The target was an LtfC/p132/Gp6 beta-sandwich domain-containing protein from Nocardiaceae.

Target sequence: MKSYGLGWSPHRNHINLYTGADWILERTNPDGIFPPGTSIEIKWENGQTWPGSIDGDTVSWRVESATVALVPDQTEFTIWVRYPNAETSTTDDYPWIIGAARYQK

Starting antibody Fv, numbered sequentially along each chain: VH: QVQLVQSGAEVKKPGSSVKVSCKASGYTSDYDSDSWVRQAPGQGLEYLGYIYPVIGYTNYNEKFKGRVTITADKSTSTAYMELSSLRSEDTAVYYCARSYIYFDDEESDLVWGQGTMVTVSS VL: DVVMTQSPLSLPVTLGQPASISCRSSQSLLKNIGSNSLNWFQQRPGQSPRRLIYKASNRVSGVPDRFSGSGSGTDFTLKISRVEAEDVGVYYCMQTFPNPLTFGQGTKLEIK

The predicted pose of the binder on its target:
Amino acid sequence: MKSYGLGWSPHRNHINLYTGADWILERTNPDGIFPPGTSIEIKWENGQTWPGSIDGDTVSWRVESATVALVPDQTEFTIWVRYPNAETSTTDDYPWIIGAARYQK
Amino acid sequence: QVQLVQSGAEVKKPGSSVKVSCKASGYTSDYDSDSWVRQAPGQGLEYLGYIYPVIGYTNYNEKFKGRVTITADKSTSTAYMELSSLRSEDTAVYYCARSYIYFDDEESDLVWGQGTMVTVSS
Amino acid sequence: DVVMTQSPLSLPVTLGQPASISCRSSQSLLKNIGSNSLNWFQQRPGQSPRRLIYKASNRVSGVPDRFSGSGSGTDFTLKISRVEAEDVGVYYCMQTFPNPLTFGQGTKLEIK
Repeated sequence: MKSYGLGWSPHRNHINLYTGADWILERTNPDGIFPPGTSIEIKWENGQTWPGSIDGDTVSWRVESATVALVPDQTEFTIWVRYPNAETSTTDDYPWIIGAARYQK
Repeated sequence: QVQLVQSGAEVKKPGSSVKVSCKASGYTSDYDSDSWVRQAPGQGLEYLGYIYPVIGYTNYNEKFKGRVTITADKSTSTAYMELSSLRSEDTAVYYCARSYIYFDDEESDLVWGQGTMVTVSS
Repeated sequence: DVVMTQSPLSLPVTLGQPASISCRSSQSLLKNIGSNSLNWFQQRPGQSPRRLIYKASNRVSGVPDRFSGSGSGTDFTLKISRVEAEDVGVYYCMQTFPNPLTFGQGTKLEIK
């Protein structure tokens, strides 16, 4: 018997970066609002973390170029989705997307 | 292309329940959310609710208070919508739709099932 | 619930001519981040709905460029610059913030 959460496989994507540029991205859920209390963040293997801002059906980032510069080309990342768990007073954390930085020319 | 295949048409009596399934054909990536919409004959679209299968979180339209249940079985990539205490006004085509969110560009996919006719009559 | 009101509900159009469909929401769909949670769908006869526009003005990949969306806050418009025979169907606006998701009544586009 499988429980919910078992067998989830994160999507494989790249994050496209440009030297000297801010990184600005938004993604809108076509099925509406993210679950209440959801947090989404990009965690880079080099220790950097870029928290996303959630506004209803949309998560967005604005990362200043100086902060972007701290992430080398091909650095791996996981985008984590975290949901509050009132019963444990912790979060249920899931890897949503995995991949690597790809610097564009 | 991903296709969503829904279970076949159903004829139900008032007071009973119906459970409609929605499954992706072939090999597909996990979906982010599954939502359900219905359309009565000759009428517009009406939203029922959604599920985030990773955590089992659901949100339902209050109009269907207590009558709708949406579930997912990740092992079979199948979502279900159950509507209880059926009435004649619940006669409609029921659609599932699944969202896929990507980060490589600014696109997302929203994929629809073919619809399931549910007829409620005495 | 947010009420979405479309006009007109019936839209006969001559082939090759422009068409315009209005959608008004009972409350603003403009989020603090500056985007609108407004979508447009097309339902061809006998088919499932298909999304044309998201975030009020963004065209879904593969949707012909004769379709465009505009507006902000409470007033939105879908335009077809030159109507083709394949454009026959019912068009719906839909909001995705807040819950529950709500649709307009639909606009039936016909070739006259």

All structures and outcomes here were predicted rather than measured, and real binding may differ.

The predicted affinity of the VH Y57L + VL K55N variant came out behind that of the starting design. VH Y57 had rested against target P35 and P36, while VL K55 had formed a salt bridge with target E26. The variant could not be placed reliably, so the loss of ring packing and of charge pairing were both plausible causes.

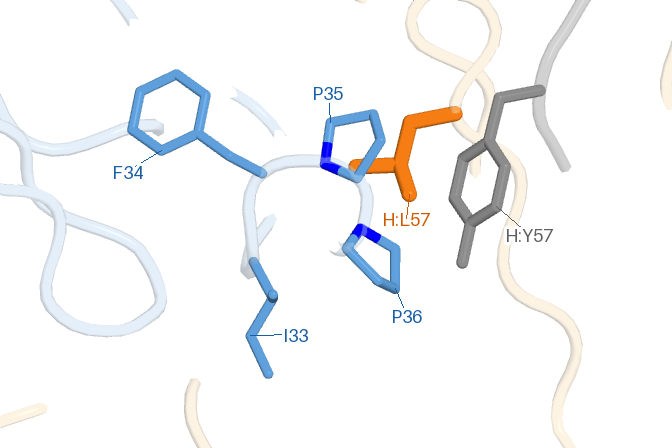
VH Y57L is overlaid on the earlier pose near target I33, F34, P35 and P36, with the old side chain gray, the new one orange and target residues blue. In every panel, a dashed line is a polar contact in that particular model; a bond that most other predictions lack is treated as absent in the text.

With VH Y102L + F103H, the modelled complex seemed far more loosely bound than the start. VH Y102 had bonded to target R27 through its backbone, whereas VH F103 had nestled among target residues including L25, I79, W96 and I97. No dependable pose emerged, but putting polar histidine into that hydrophobic patch was the likelier problem.

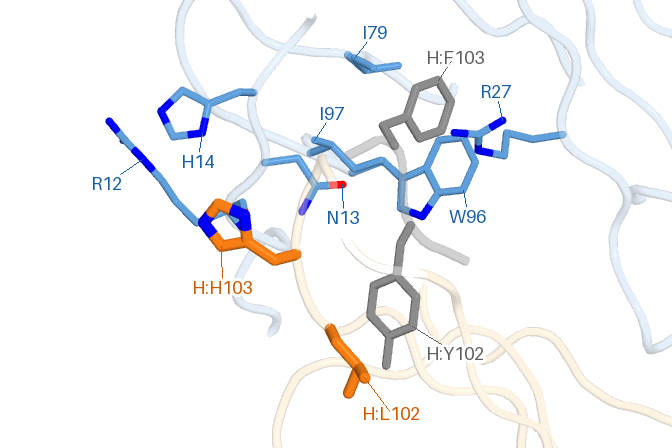
VH Y102L + F103H is overlaid on the earlier pose near target N13, R27, I79, W96 and I97.

Scoring VH D30P + D109G suggested better predicted binding, and this variant replaced the start as the current lead. VH D30 had only grazed target G7 and W8; proline packed against target W8 and Y94 and made a backbone hydrogen bond to target Y83. VH position 109 stayed peripheral. A nonpolar ring probably suited the aromatic patch better than a carboxylate, although neither mutation was tested alone.

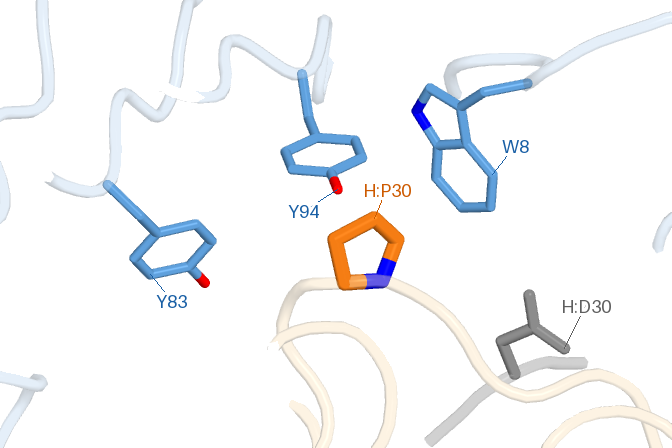
VH D30P is shown with target W8, Y83 and Y94, with the old binder overlaid on the new pose.

Introduced into the current lead, VH S108I was a predicted setback for binding. Serine had hydrogen-bonded to the backbone of target T28 and lain against target P30. Isoleucine lost the bond and hardly reached the proline, suggesting that a small hydroxyl was more useful here than hydrophobic bulk.

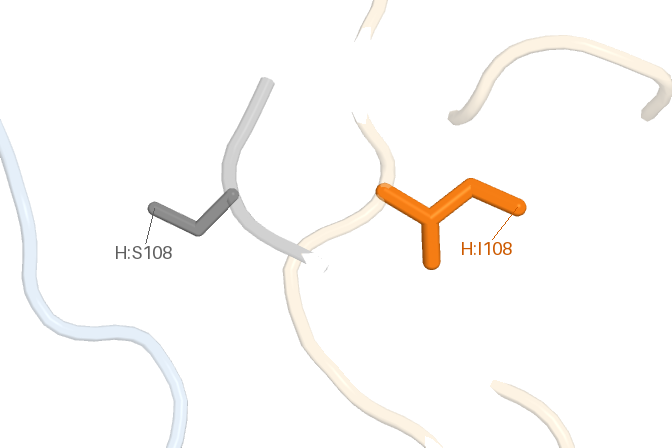
VH S108I is shown with the old binder overlaid on the new pose.

The computed affinity of the VH Y102E variant came out about even with the current lead. Both residues made the same backbone hydrogen bond to target R27, which probably explained why such different side chains were tolerated. The mutation was not kept.

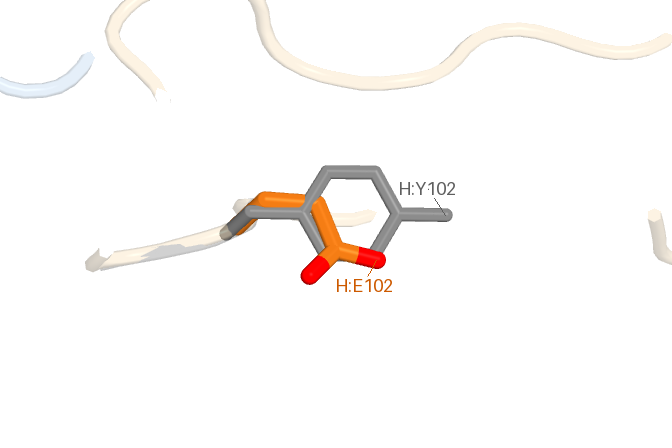
VH Y102E is shown in close-up.

With VH S99T, the modelled complex seemed more loosely bound. Threonine still touched target P30 and bonded to target D31, but serine's hydrogen bond to target N29 disappeared, as did one between VL S37 and target D57. The extra methyl group may have disturbed a closely fitted polar site.

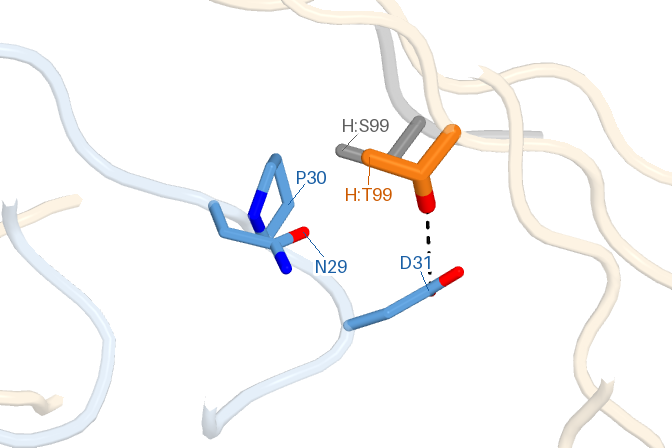
VH S99T is shown with target N29, P30 and D31.

Scoring VH S35N suggested poorer predicted binding. Serine had hydrogen-bonded to target D31, whereas asparagine merely leaned against it. Although still polar, the larger side chain apparently fitted less well beside this aspartate.

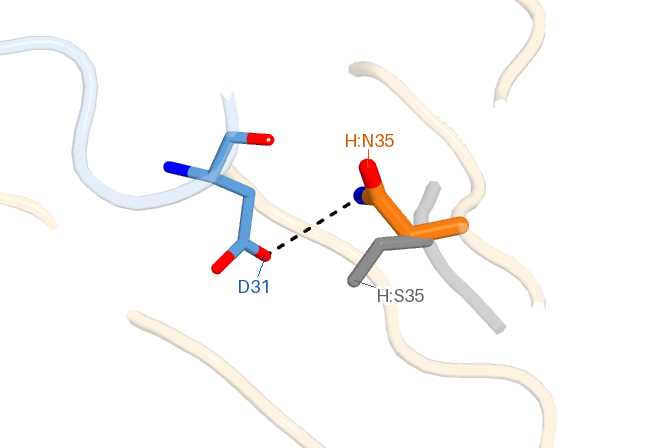
VH S35N is shown beside target D31.

Introduced into the current lead, VL S37E was expected to set binding back. It replaced a hydrogen bond to target D57 with a negative charge close to that same carboxylate. The pose shifted and neighbouring VL contacts with target D55, D57 and T58 were lost, consistent with electrostatic repulsion.

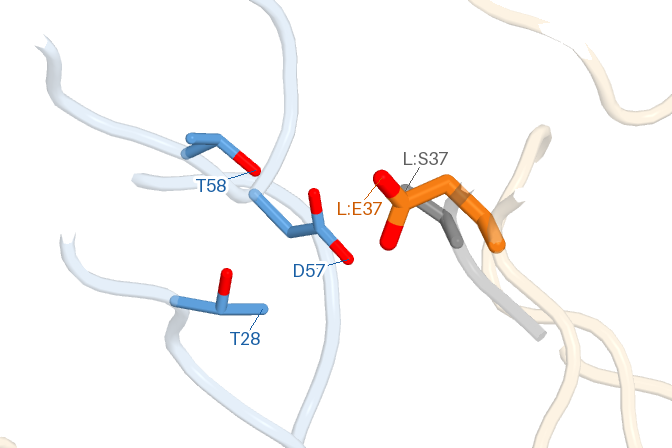
VL S37E is shown with target T28, D57 and T58.

The predicted affinity of the VH Y31L variant came out far ahead, making it the current lead. Tyrosine had contacted target W8, V81, Y94 and W96 and made hydrogen bonds there. Leucine gave up those bonds, stayed against target V81 and W96, and reached target F34 and I40. Nearby, VH P30 extended its packing and VH T28 gained a backbone bond to target H11. A better hydrophobic fit appeared to outweigh the lost polar contacts.

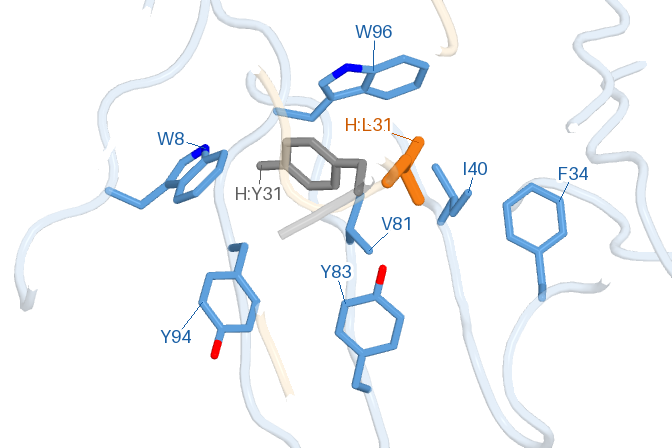
VH Y31L is shown among target W8, F34, I40, V81, Y94 and W96.

With VH P30L + S108V, the modelled complex seemed far more loosely bound. Leucine retained proline's packing partners but lost the backbone bond to target Y83, and VH L31 lost contact with target I40. Valine touched target R27, T28 and P30 without replacing serine's hydrogen bond. Losing proline's rigidity and serine's hydroxyl may both have mattered, but their effects could not be separated.

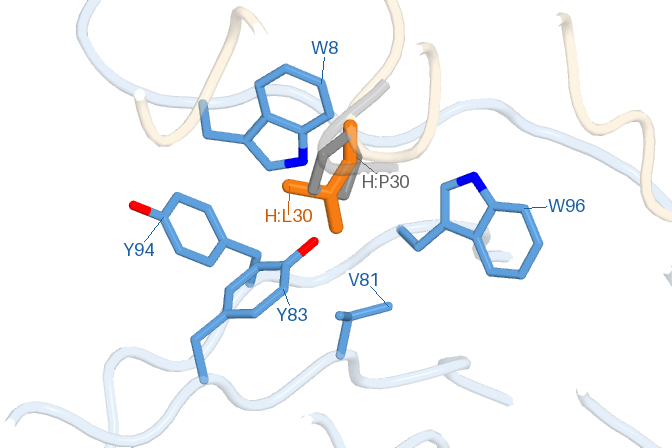
VH P30L is shown with target W8, V81, Y83, Y94 and W96.

Scoring VL P98Q suggested better predicted binding, and the mutation joined the current lead. Both residues only brushed target I33, so local contacts did not explain the gain. Elsewhere, VH V54 gained packing against target Y83 and VH L110 against target P30, which hinted at an indirect effect.

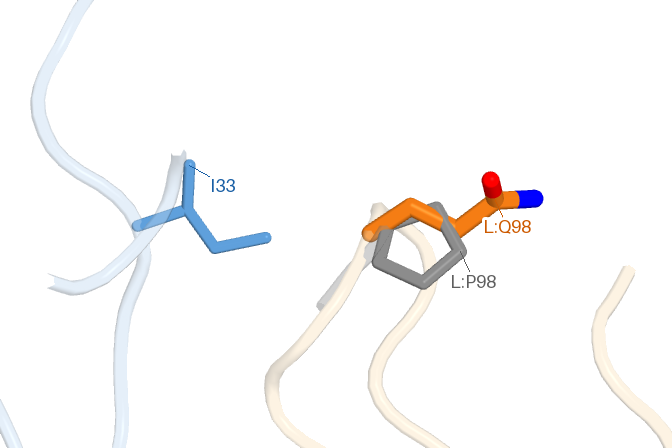
VL P98Q is shown beside target I33.

Introduced into this lead, VH S35Y was a computed setback for binding. Tyrosine preserved a hydrogen bond to target D31 and added packing, but surrounding contacts rearranged: VL R51 gained a salt bridge to target D31, while VH S99 lost contact with target P30 and VH I101 with target R27. Together with the asparagine result, this suggested that small size mattered here, beyond the ability to bond.

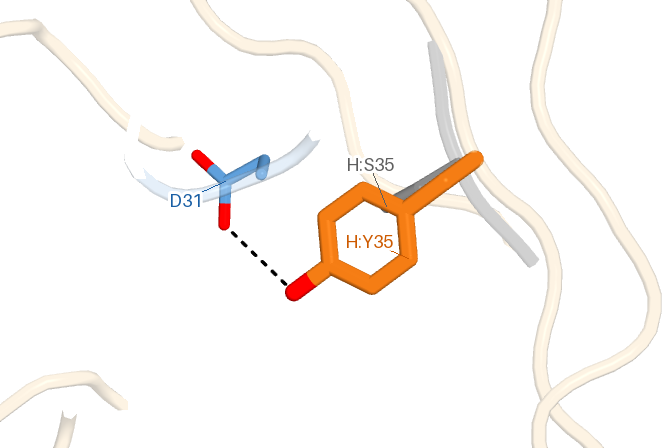
VH S35Y is shown beside target D31.

The predicted affinity of the VH S33W + VL T96V variant came out far behind the current lead. VH S33 had hydrogen-bonded to target N29, and VL T96 to target D57. Both bonds vanished, although the replacements packed more widely along target N29 to G32 and tryptophan bonded to the backbone of target D31. The added contact apparently did not make up for the lost hydroxyls, though neither mutation could be blamed individually.

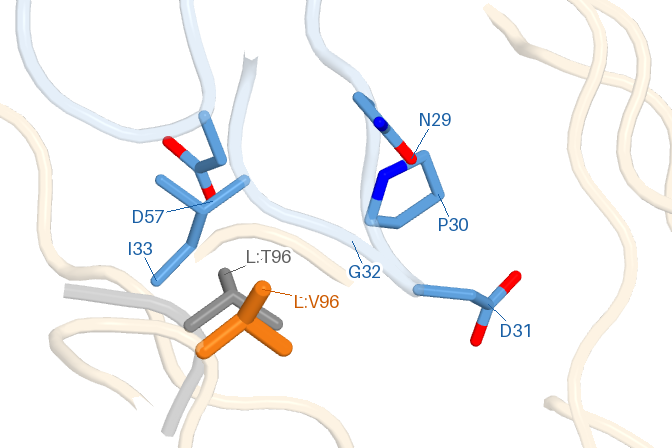
VL T96V is shown with target N29 to I33 and D57.

With VL I33T, the modelled complex seemed about as tightly bound as before. Packing against target E26 gave way to a hydrogen bond with it, plausibly an even trade. The current lead stayed unchanged.

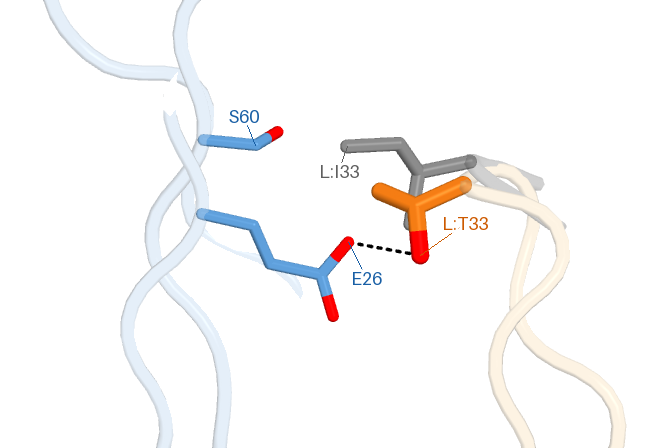
VL I33T is shown with target E26 and S60.

Scoring VH I101L + D105P suggested poorer predicted binding. Leucine kept isoleucine's contacts with target R27, N29 and F34, but stopped packing against target T28 and W96, making a backbone bond to the latter instead. Proline, which lacks an amide hydrogen, touched target R27 without the backbone bond that VH D105 had made. Either the altered branching or the missing bond could have been responsible.

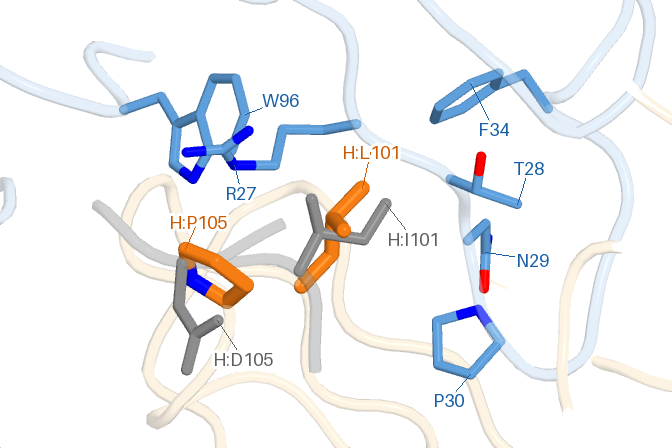
VH I101L + D105P is shown with target R27 to P30, F34 and W96.

The best design overall carried VH D30P + Y31L + D109G and VL P98Q. Its predicted binding was far better than that of the start, and its interface was modelled with confidence.

Final sequence: VH: QVQLVQSGAEVKKPGSSVKVSCKASGYTSPLDSDSWVRQAPGQGLEYLGYIYPVIGYTNYNEKFKGRVTITADKSTSTAYMELSSLRSEDTAVYYCARSYIYFDDEESGLVWGQGTMVTVSS VL: DVVMTQSPLSLPVTLGQPASISCRSSQSLLKNIGSNSLNWFQQRPGQSPRRLIYKASNRVSGVPDRFSGSGSGTDFTLKISRVEAEDVGVYYCMQTFQNPLTFGQGTKLEIK

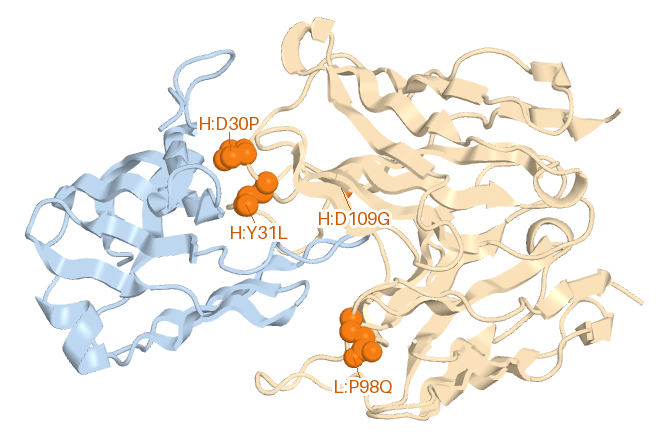
The whole final complex is shown with the target pale blue, the binder pale orange and side chains that differ from the start as orange spheres.

Against this target, the predictions favored well-fitted nonpolar side chains on the hydrophobic surface. The clearest case was leucine at VH 31, against target F34, I40, V81 and W96. They also favored proline at VH 30, isoleucine at VH 101 and phenylalanine at VH 103 around target W96, and tyrosine at VH 57 against target P35 and P36, though these were only changed in pairs.

Along target T28 to D31, the predictions favored small hydroxyl side chains, with serine at VH 33, 35, 99 and 108. The acidic target residues E26 and D57 were matched by hydrogen-bond donors and positive charges from VL K31, S37, K55 and T96. Glutamine was preferred to proline at VL 98 for no clear structural reason, while VH 102 and VL 33 each tolerated the substitution tried. The changes to avoid, by these predictions, were enlarging the interface serines, putting negative charge beside target D57 and, less certainly, making VH 103 polar or giving up backbone hydrogen bonds to target R27 and Y83.